The target was a DUF4232 domain-containing protein.

Target sequence: MLRSTLRGTTATTAAMAATVATVTALGGAATASAAPQTPTCHVSGLRASLSDKGGHQNGMSHEGTVLALTNTSGRTCALRGYPGLQLEDTRHKAVDTITSWGSTYFVPDPGKRTLVLKPGGSAEAALAWAHADAPRMVQAGYLRVTPPASRDHLTIPFEKTVTNGQLSVTALAYGIDVS

Starting minibinder sequence: MKLTKEEIRKKLKQFKKAPEELVEEMIEIYFSEDPFKLFEEKKEEILEKYKDKVIEEFMKAFFEDFYRLLKKYLGQ

Predicted complex (target, then binder):
Amino acid sequence: MLRSTLRGTTATTAAMAATVATVTALGGAATASAAPQTPTCHVSGLRASLSDKGGHQNGMSHEGTVLALTNTSGRTCALRGYPGLQLEDTRHKAVDTITSWGSTYFVPDPGKRTLVLKPGGSAEAALAWAHADAPRMVQAGYLRVTPPASRDHLTIPFEKTVTNGQLSVTALAYGIDVS
Amino acid sequence: MKLTKEEIRKKLKQFKKAPEELVEEMIEIYFSEDPFKLFEEKKEEILEKYKDKVIEEFMKAFFEDFYRLLKKYLGQ
Repeated sequence: MLRSTLRGTTATTAAMAATVATVTALGGAATASAAPQTPTCHVSGLRASLSDKGGHQNGMSHEGTVLALTNTSGRTCALRGYPGLQLEDTRHKAVDTITSWGSTYFVPDPGKRTLVLKPGGSAEAALAWAHADAPRMVQAGYLRVTPPASRDHLTIPFEKTVTNGQLSVTALAYGIDVS
Repeated sequence: MKLTKEEIRKKLKQFKKAPEELVEEMIEIYFSEDPFKLFEEKKEEILEKYKDKVIEEFMKAFFEDFYRLLKKYLGQ
């Protein structure tokens, strides 16, 4: 009985455990990442387009349309929030642009939600502007669209006169109801 | 120059979401004795009346365009 107890105690080699314990304690501070999440849609896997789905949105000096970002990447990705917008003139020169996030004149803001887009799926936002006379009138030729959480943009034709360079845009949703 | 009721209705109906009764109220203001004064007097009442039918941003755009219509056709 006494011989087995002494062999077990001496075999633990307390010196090895002490040195290993200190090293593992420092390594134990690394936290596991959160569970894998759907990756954010990259600009290279998106296409921007404008559509008068549900009919053209207009008043006498106000106009609106639906902006769509379509997932062309062949993989599922996610988008959340408001697109960034920048007007360009007819020569692709950037012009000062004021973007208002929220409801447009025609469409209530659906609010920010995480959208999961399968291949071929689209995210939509309502876009509106005025074209009444004002001190600054912008004759746009193009629109730069920056997806949420992106540094890069897409450029699409946008041949509109925009009062004060001001655009209103909703958050992205699976669909915009303009009816 | 003055527009007909039908011409004004057609212009205001460019706002597809405009309630029919709102359009008719604006036509009544246009043909009143003093459209500019009556419009200013009724703006808040009309905004409150329709707050549950259309969003505030719609009403602001609708009122702005109606005021431009008054100026263009009745402003002299």

Every structure and outcome below was computed by prediction, and none was confirmed by experiment.

The first mutant, I55H, changed a binder loop residue that rested against the target's P108. It looked like an improvement in predicted binding and became the running best. The histidine kept the P108 contact, reached the target's F106 and V107, and hydrogen-bonded to the backbone of T104. Its ring probably suited this target loop by offering both a flat packing surface and a polar nitrogen.

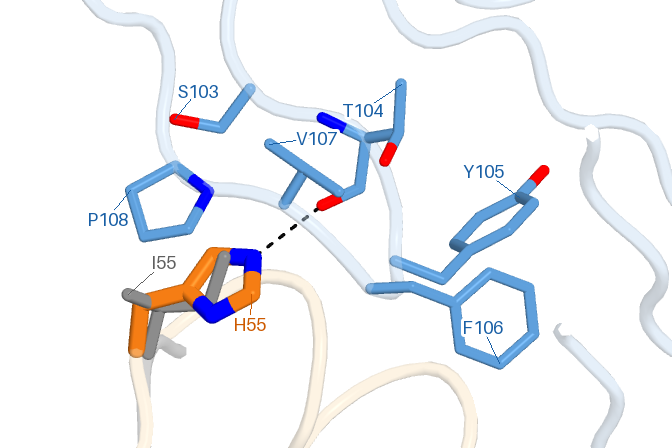
I55H beside target residues S103 to P108, with the old side chain gray, the new one orange and the target's residues blue. Throughout, dashed lines are the polar contacts of just the one model drawn; the text follows the consensus of the predictions, so the two can differ.

F15S and D65F were made together. The binder's loop residue F15 lay against the target's G59 and F106, while D65, on helix 4, hydrogen-bonded to the target's M60 and S61 backbone and its S61 and H62 side chains. The variant showed greatly reduced predicted binding and was dropped. It could not be placed reliably on the target. Losing either the aromatic packing or the polar network might have been responsible.

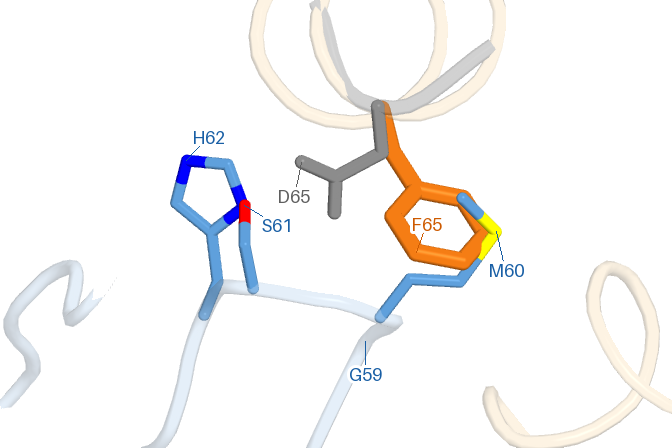
D65F laid onto the earlier design's pose, near target residues G59 to H62.

K17L replaced a binder loop lysine that hydrogen-bonded to the backbone of the target's F106 and touched its terminal S179. The predicted effect on binding, judged against the running best, was a large reduction. Leucine still touched F106, but the hydrogen bond and the S179 contact were gone, and the binder's H55 lost touch with F106. The position seemed to need the reach and polar tip of lysine, which was kept.

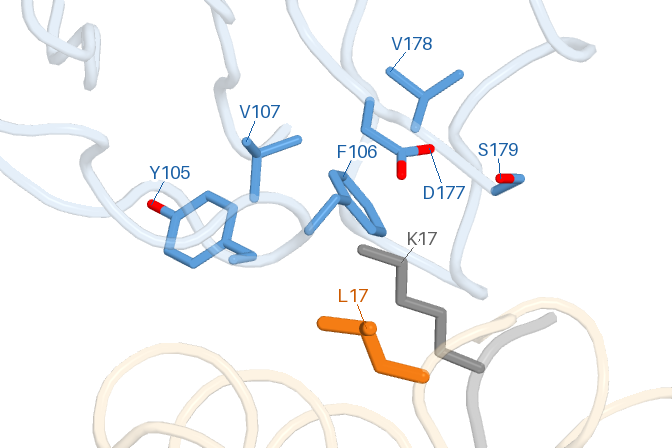
K17L with target residues Y105 to V107 and D177 to S179.

L69E put an acid on binder helix 4, where leucine had leaned on the target's M60. This variant lost much of its predicted affinity. Glutamate still met M60, but the binder's E64 no longer hydrogen-bonded to the target's H62. A carboxylate was probably a poor partner for nonpolar methionine, and it may also have repelled nearby acids on its own helix.

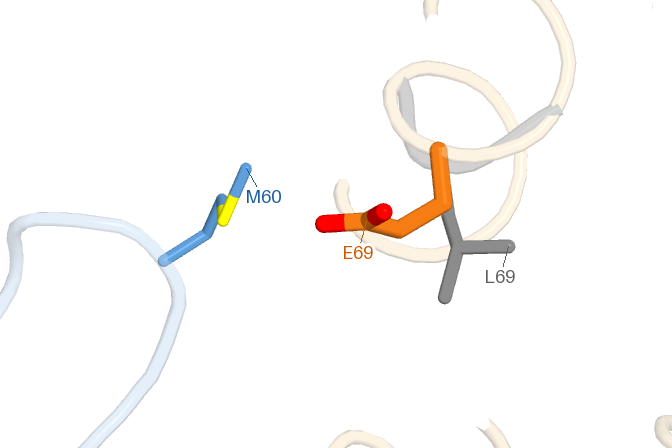
L69E beside target M60, with the old binder laid onto the new pose.

The next mutant combined F15L, at the loop position touching the target's G59 and F106, with R68E, at a helix 4 position touching the target's A132. Predicted affinity after these changes was sharply reduced, and no dependable binding arrangement emerged. One change removed an aromatic ring and the other reversed a charge, but their effects could not be separated.

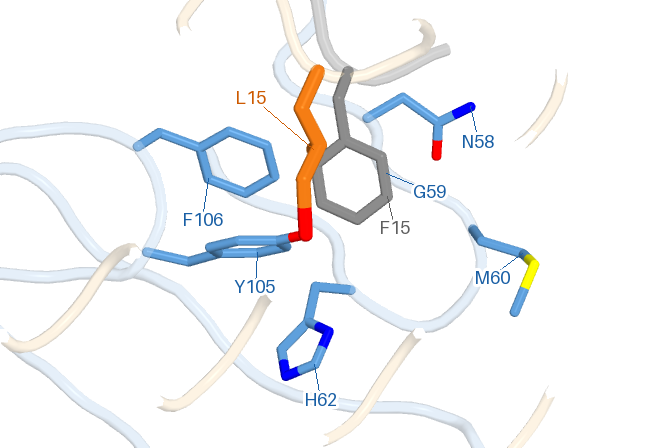
F15L among target residues including G59, M60, H62 and F106.

E57D and E64S shortened two glutamates on binder helix 4. E57 had contacted the target's S103, and E64 had hydrogen-bonded to its H62. In the prediction, this mutant looked like a long step backward. Its position on the target was uncertain. The shorter side chains may have fallen short of their partners, though neither change could be blamed individually.

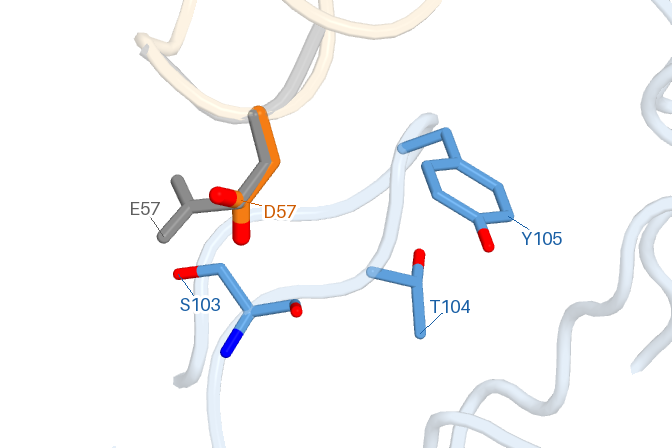
E57D overlaid on the earlier design's pose, with target S103, T104 and Y105.

H55N revisited the binder histidine that bonded to the target's T104 backbone and lay along F106, V107 and P108. The variant showed far weaker predicted binding, so histidine stayed. Asparagine only grazed the target's T104, Y105 and P108. Elsewhere, binder L12 and F15 gained contact with target M60, while F15 left target F106 and binder K17 left target S179. Polarity alone appeared insufficient at position 55, where the ring may have helped seat the whole binder.

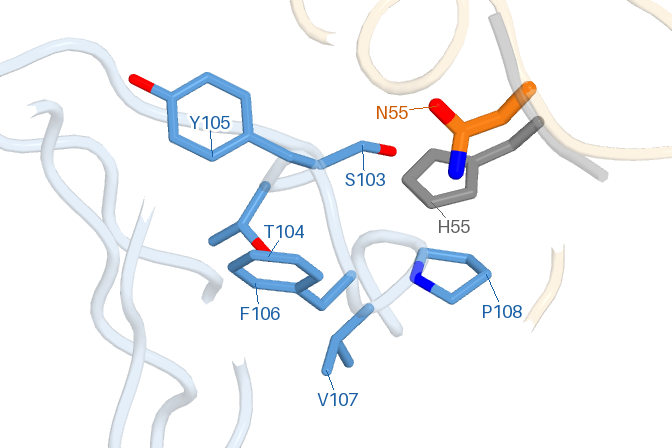
H55N alongside target residues S103 to P108.

F58W and L69F enlarged two residues on binder helix 4. F58 had only brushed the target's Y105, whereas L69 sat against its M60. The effect on computed binding was a steep reduction from the running best, with no trustworthy placement of the binder. Extra bulk at either site could have crowded the interface or disturbed the binder's own packing.

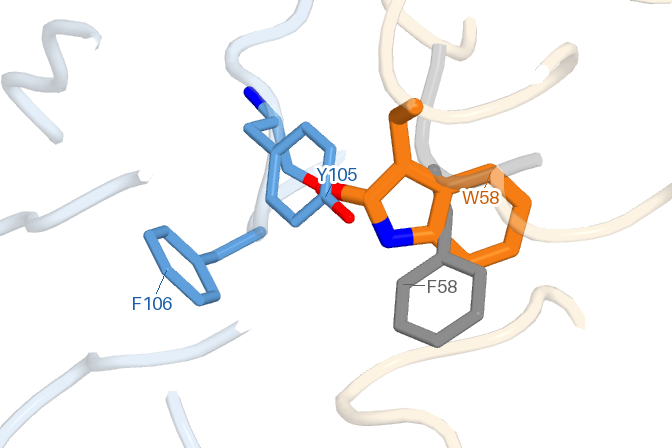
F58W near target Y105 and F106.

D65E lengthened the binder aspartate that hydrogen-bonded to the target's M60, S61 and H62. The variant suffered a large loss of predicted affinity, and its contacts could not be assigned with confidence. Because the charge was unchanged, geometry was the likely cause. One extra methylene could have carried the carboxylate past the spot where several target donors converged.

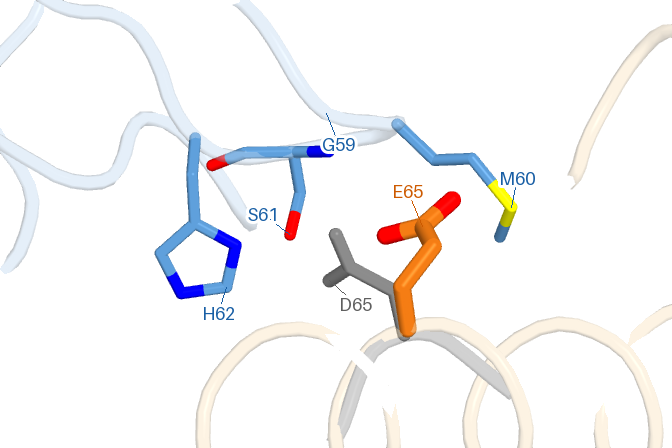
D65E superimposed on the earlier design's pose, beside target G59 to H62.

E64D made the opposite exchange next door, shortening the binder glutamate that bonded to the target's H62. Modelled affinity after this change was greatly reduced, and the complex had no well-defined arrangement. Aspartate presumably could not reach the histidine from the same point on the helix. That reading also fitted the earlier mutant containing the still shorter serine at this position.

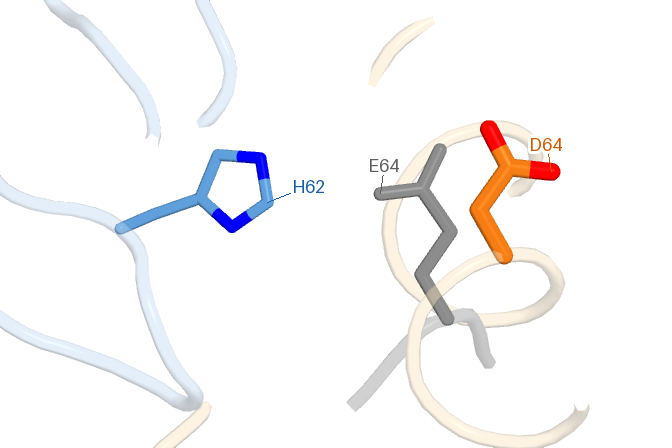
E64D beside target H62.

F15Y added a hydroxyl to the binder ring that lay against the target's G59 and F106. This mutant looked like an improvement in predicted binding, and the change joined I55H in the running best. Tyrosine preserved both contacts and added a hydrogen bond to the target's H62. The gain probably came from engaging a nearby polar group without giving up aromatic packing.

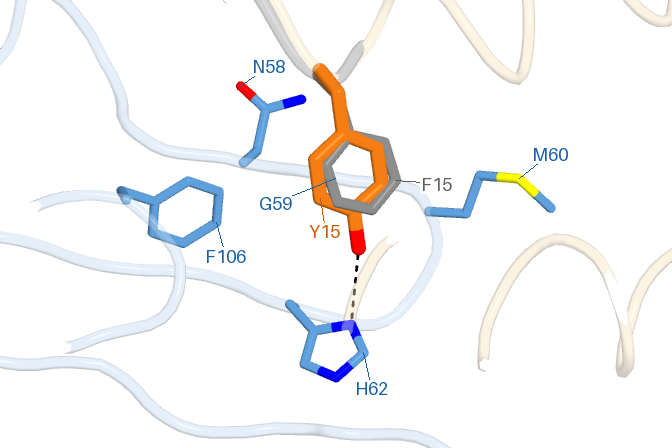
F15Y with target N58, G59, M60, H62 and F106.

Q14Y placed an aromatic ring on binder helix 1, where glutamate touched the target's G59 and M60 in the running best. The variant showed much poorer predicted binding and was set aside. No reliable complex was obtained. Tyrosine may have been too bulky and rigid to lie so close to the target backbone, although there were no contacts to confirm this.

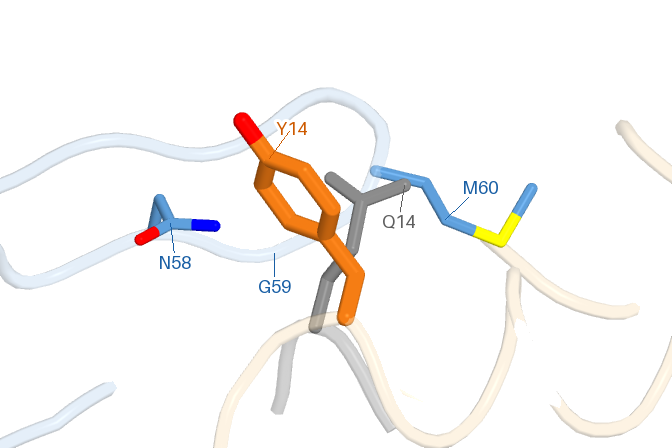
Q14Y laid onto the earlier design's pose, near target N58, G59 and M60.

K17G removed the side chain of the binder lysine, which by then hydrogen-bonded to the target backbone at both F106 and S179. Judged against the running best, the predicted effect on binding was a large reduction. The binder's placement became uncertain. Like leucine before it, glycine lacked the amino group that seemed important here, and it may also have loosened the loop.

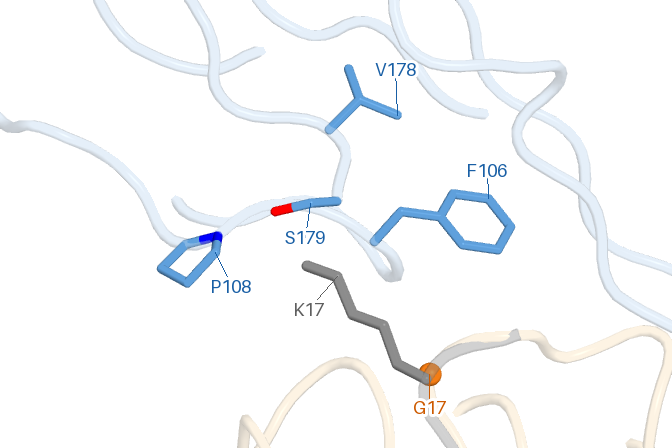
K17G overlaid on the earlier design's pose, with target F106, P108, V178 and S179.

F58A was paired with D65E on binder helix 4. The phenylalanine had made glancing contact with the target's Y105, and the aspartate had bonded to its M60, S61 and H62. This variant lost a great deal of predicted affinity and gave no credible docked structure. D65E alone had been very costly in an earlier background, so the result said little about F58A.

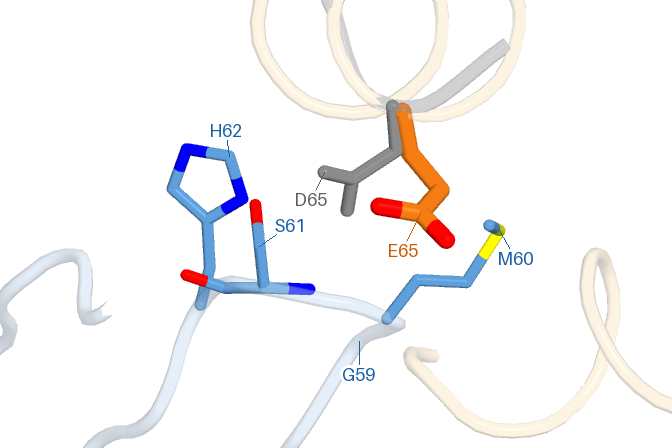
D65E from the paired mutant, laid onto the earlier design's pose beside target G59 to H62.

Q14E and L47M came together. Q14, on binder helix 1, touched the target's G59 and M60, while L47, on helix 3, had no consistent contact with the target. Predicted affinity after these changes was improved, and both entered the running best. E14 lay against target M60 and hydrogen-bonded to its backbone. Binder Y15 gained contact with M60 and a bond to the target's G59 backbone, although binder D65 lost its bond to the M60 backbone. A carboxylate accepting a backbone hydrogen bond offered a plausible explanation, but neither change was tested alone.

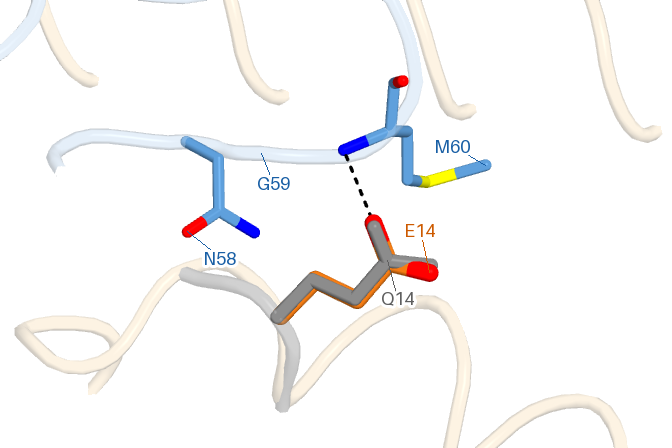
Q14E beside target N58, G59 and M60.

A61V enlarged an alanine on binder helix 4 that nestled against the target's H62 and Y105. The mutant looked like a major step backward in predicted binding and could not be positioned with confidence. The space beside the two target rings was probably too tight for a branched side chain, and valine's lower preference for helices may have added to the cost.

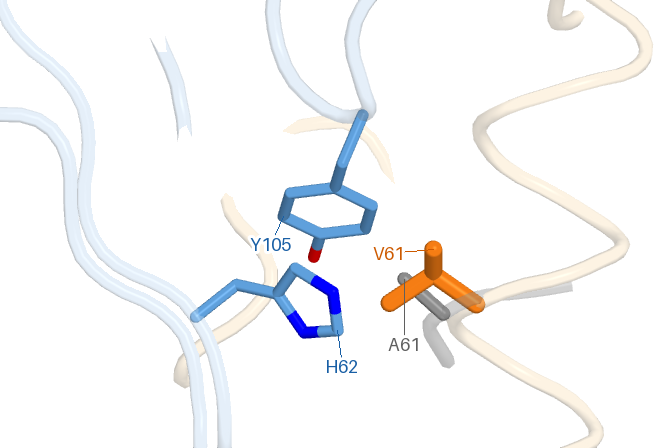
A61V with target H62 and Y105.

Y15P replaced the binder tyrosine that contacted the target's G59, M60 and F106 and hydrogen-bonded to H62 and the G59 backbone. The variant showed severely reduced binding in the prediction, with no dependable view of its interface. Proline could supply neither the aromatic surface nor the hydroxyl, and its constrained backbone may have reshaped the loop.

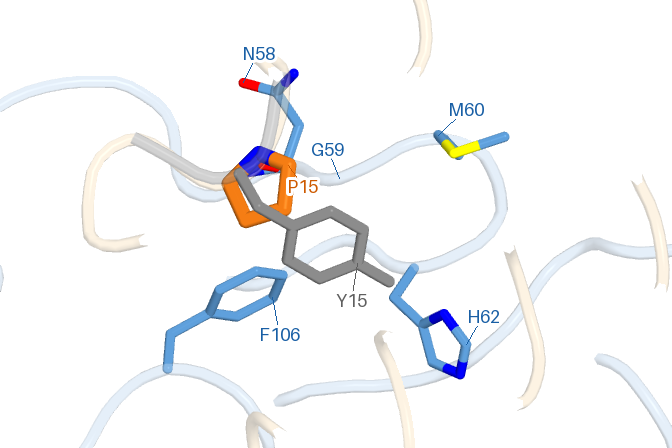
Y15P superimposed on the earlier design's pose, near target G59, M60, H62 and F106.

Y15Q put a flexible amide in place of the same tyrosine, with its contacts to the target's G59, M60, H62 and F106. The predicted effect on binding was a large reduction from the running best, and the binding mode was unresolved. Glutamine could form hydrogen bonds but had no ring. Together with the proline, serine and leucine mutants, it suggested a need for an aromatic residue here, although the latter two carried second changes.

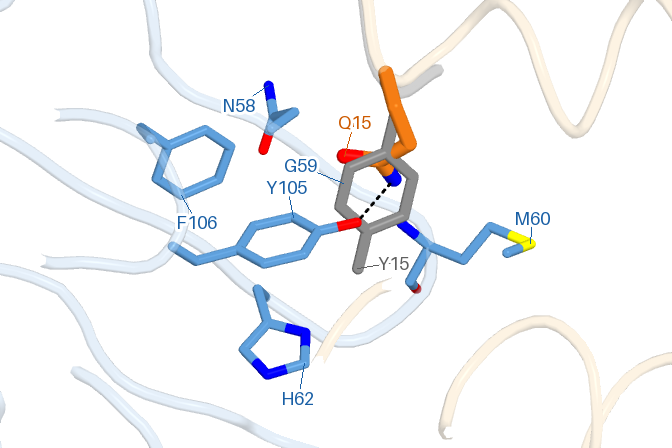
Y15Q among target residues including G59, M60, H62, Y105 and F106.

The best design overall carried Q14E, F15Y, L47M and I55H. Its predicted binding was far better than that of the starting design, and its interface was modelled with confidence.

Final sequence: MKLTKEEIRKKLKEYKKAPEELVEEMIEIYFSEDPFKLFEEKKEEIMEKYKDKVHEEFMKAFFEDFYRLLKKYLGQ

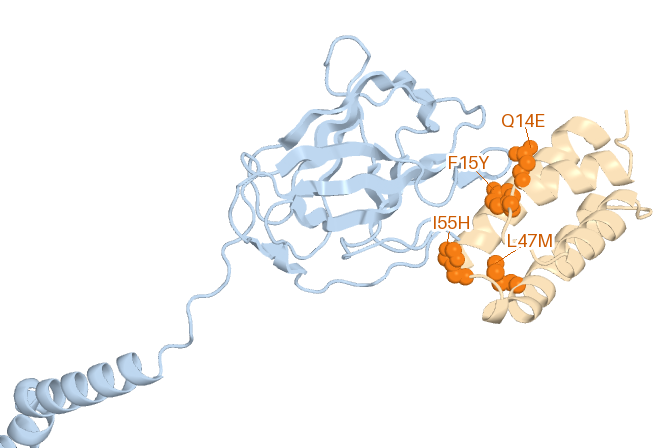
The whole final complex, with the target pale blue, the binder pale orange and the side chains that differ from the start as orange spheres.

The predictions favored a binder that combined packing with backbone hydrogen bonds along two stretches of the target, G59 to H62 and S103 to P108. Against the first, they favored tyrosine at binder position 15, bridging to target F106 and bonding to H62, and acids of particular lengths: glutamate at 64 and aspartate at 65. Around target M60, they favored nonpolar leucine at binder position 69 and glutamate at 14, the latter tested only alongside L47M. Against the second stretch, they favored histidine at binder position 55 and lysine at 17, each able to reach the target backbone, with a small alanine at 61 where the two stretches met.

The changes to avoid, by these predictions, were removing the rings at binder positions 15 or 55, taking away the amino group at 17, altering acid length at 64 or 65, adding bulk at 14 or 61, and placing an acid at 69.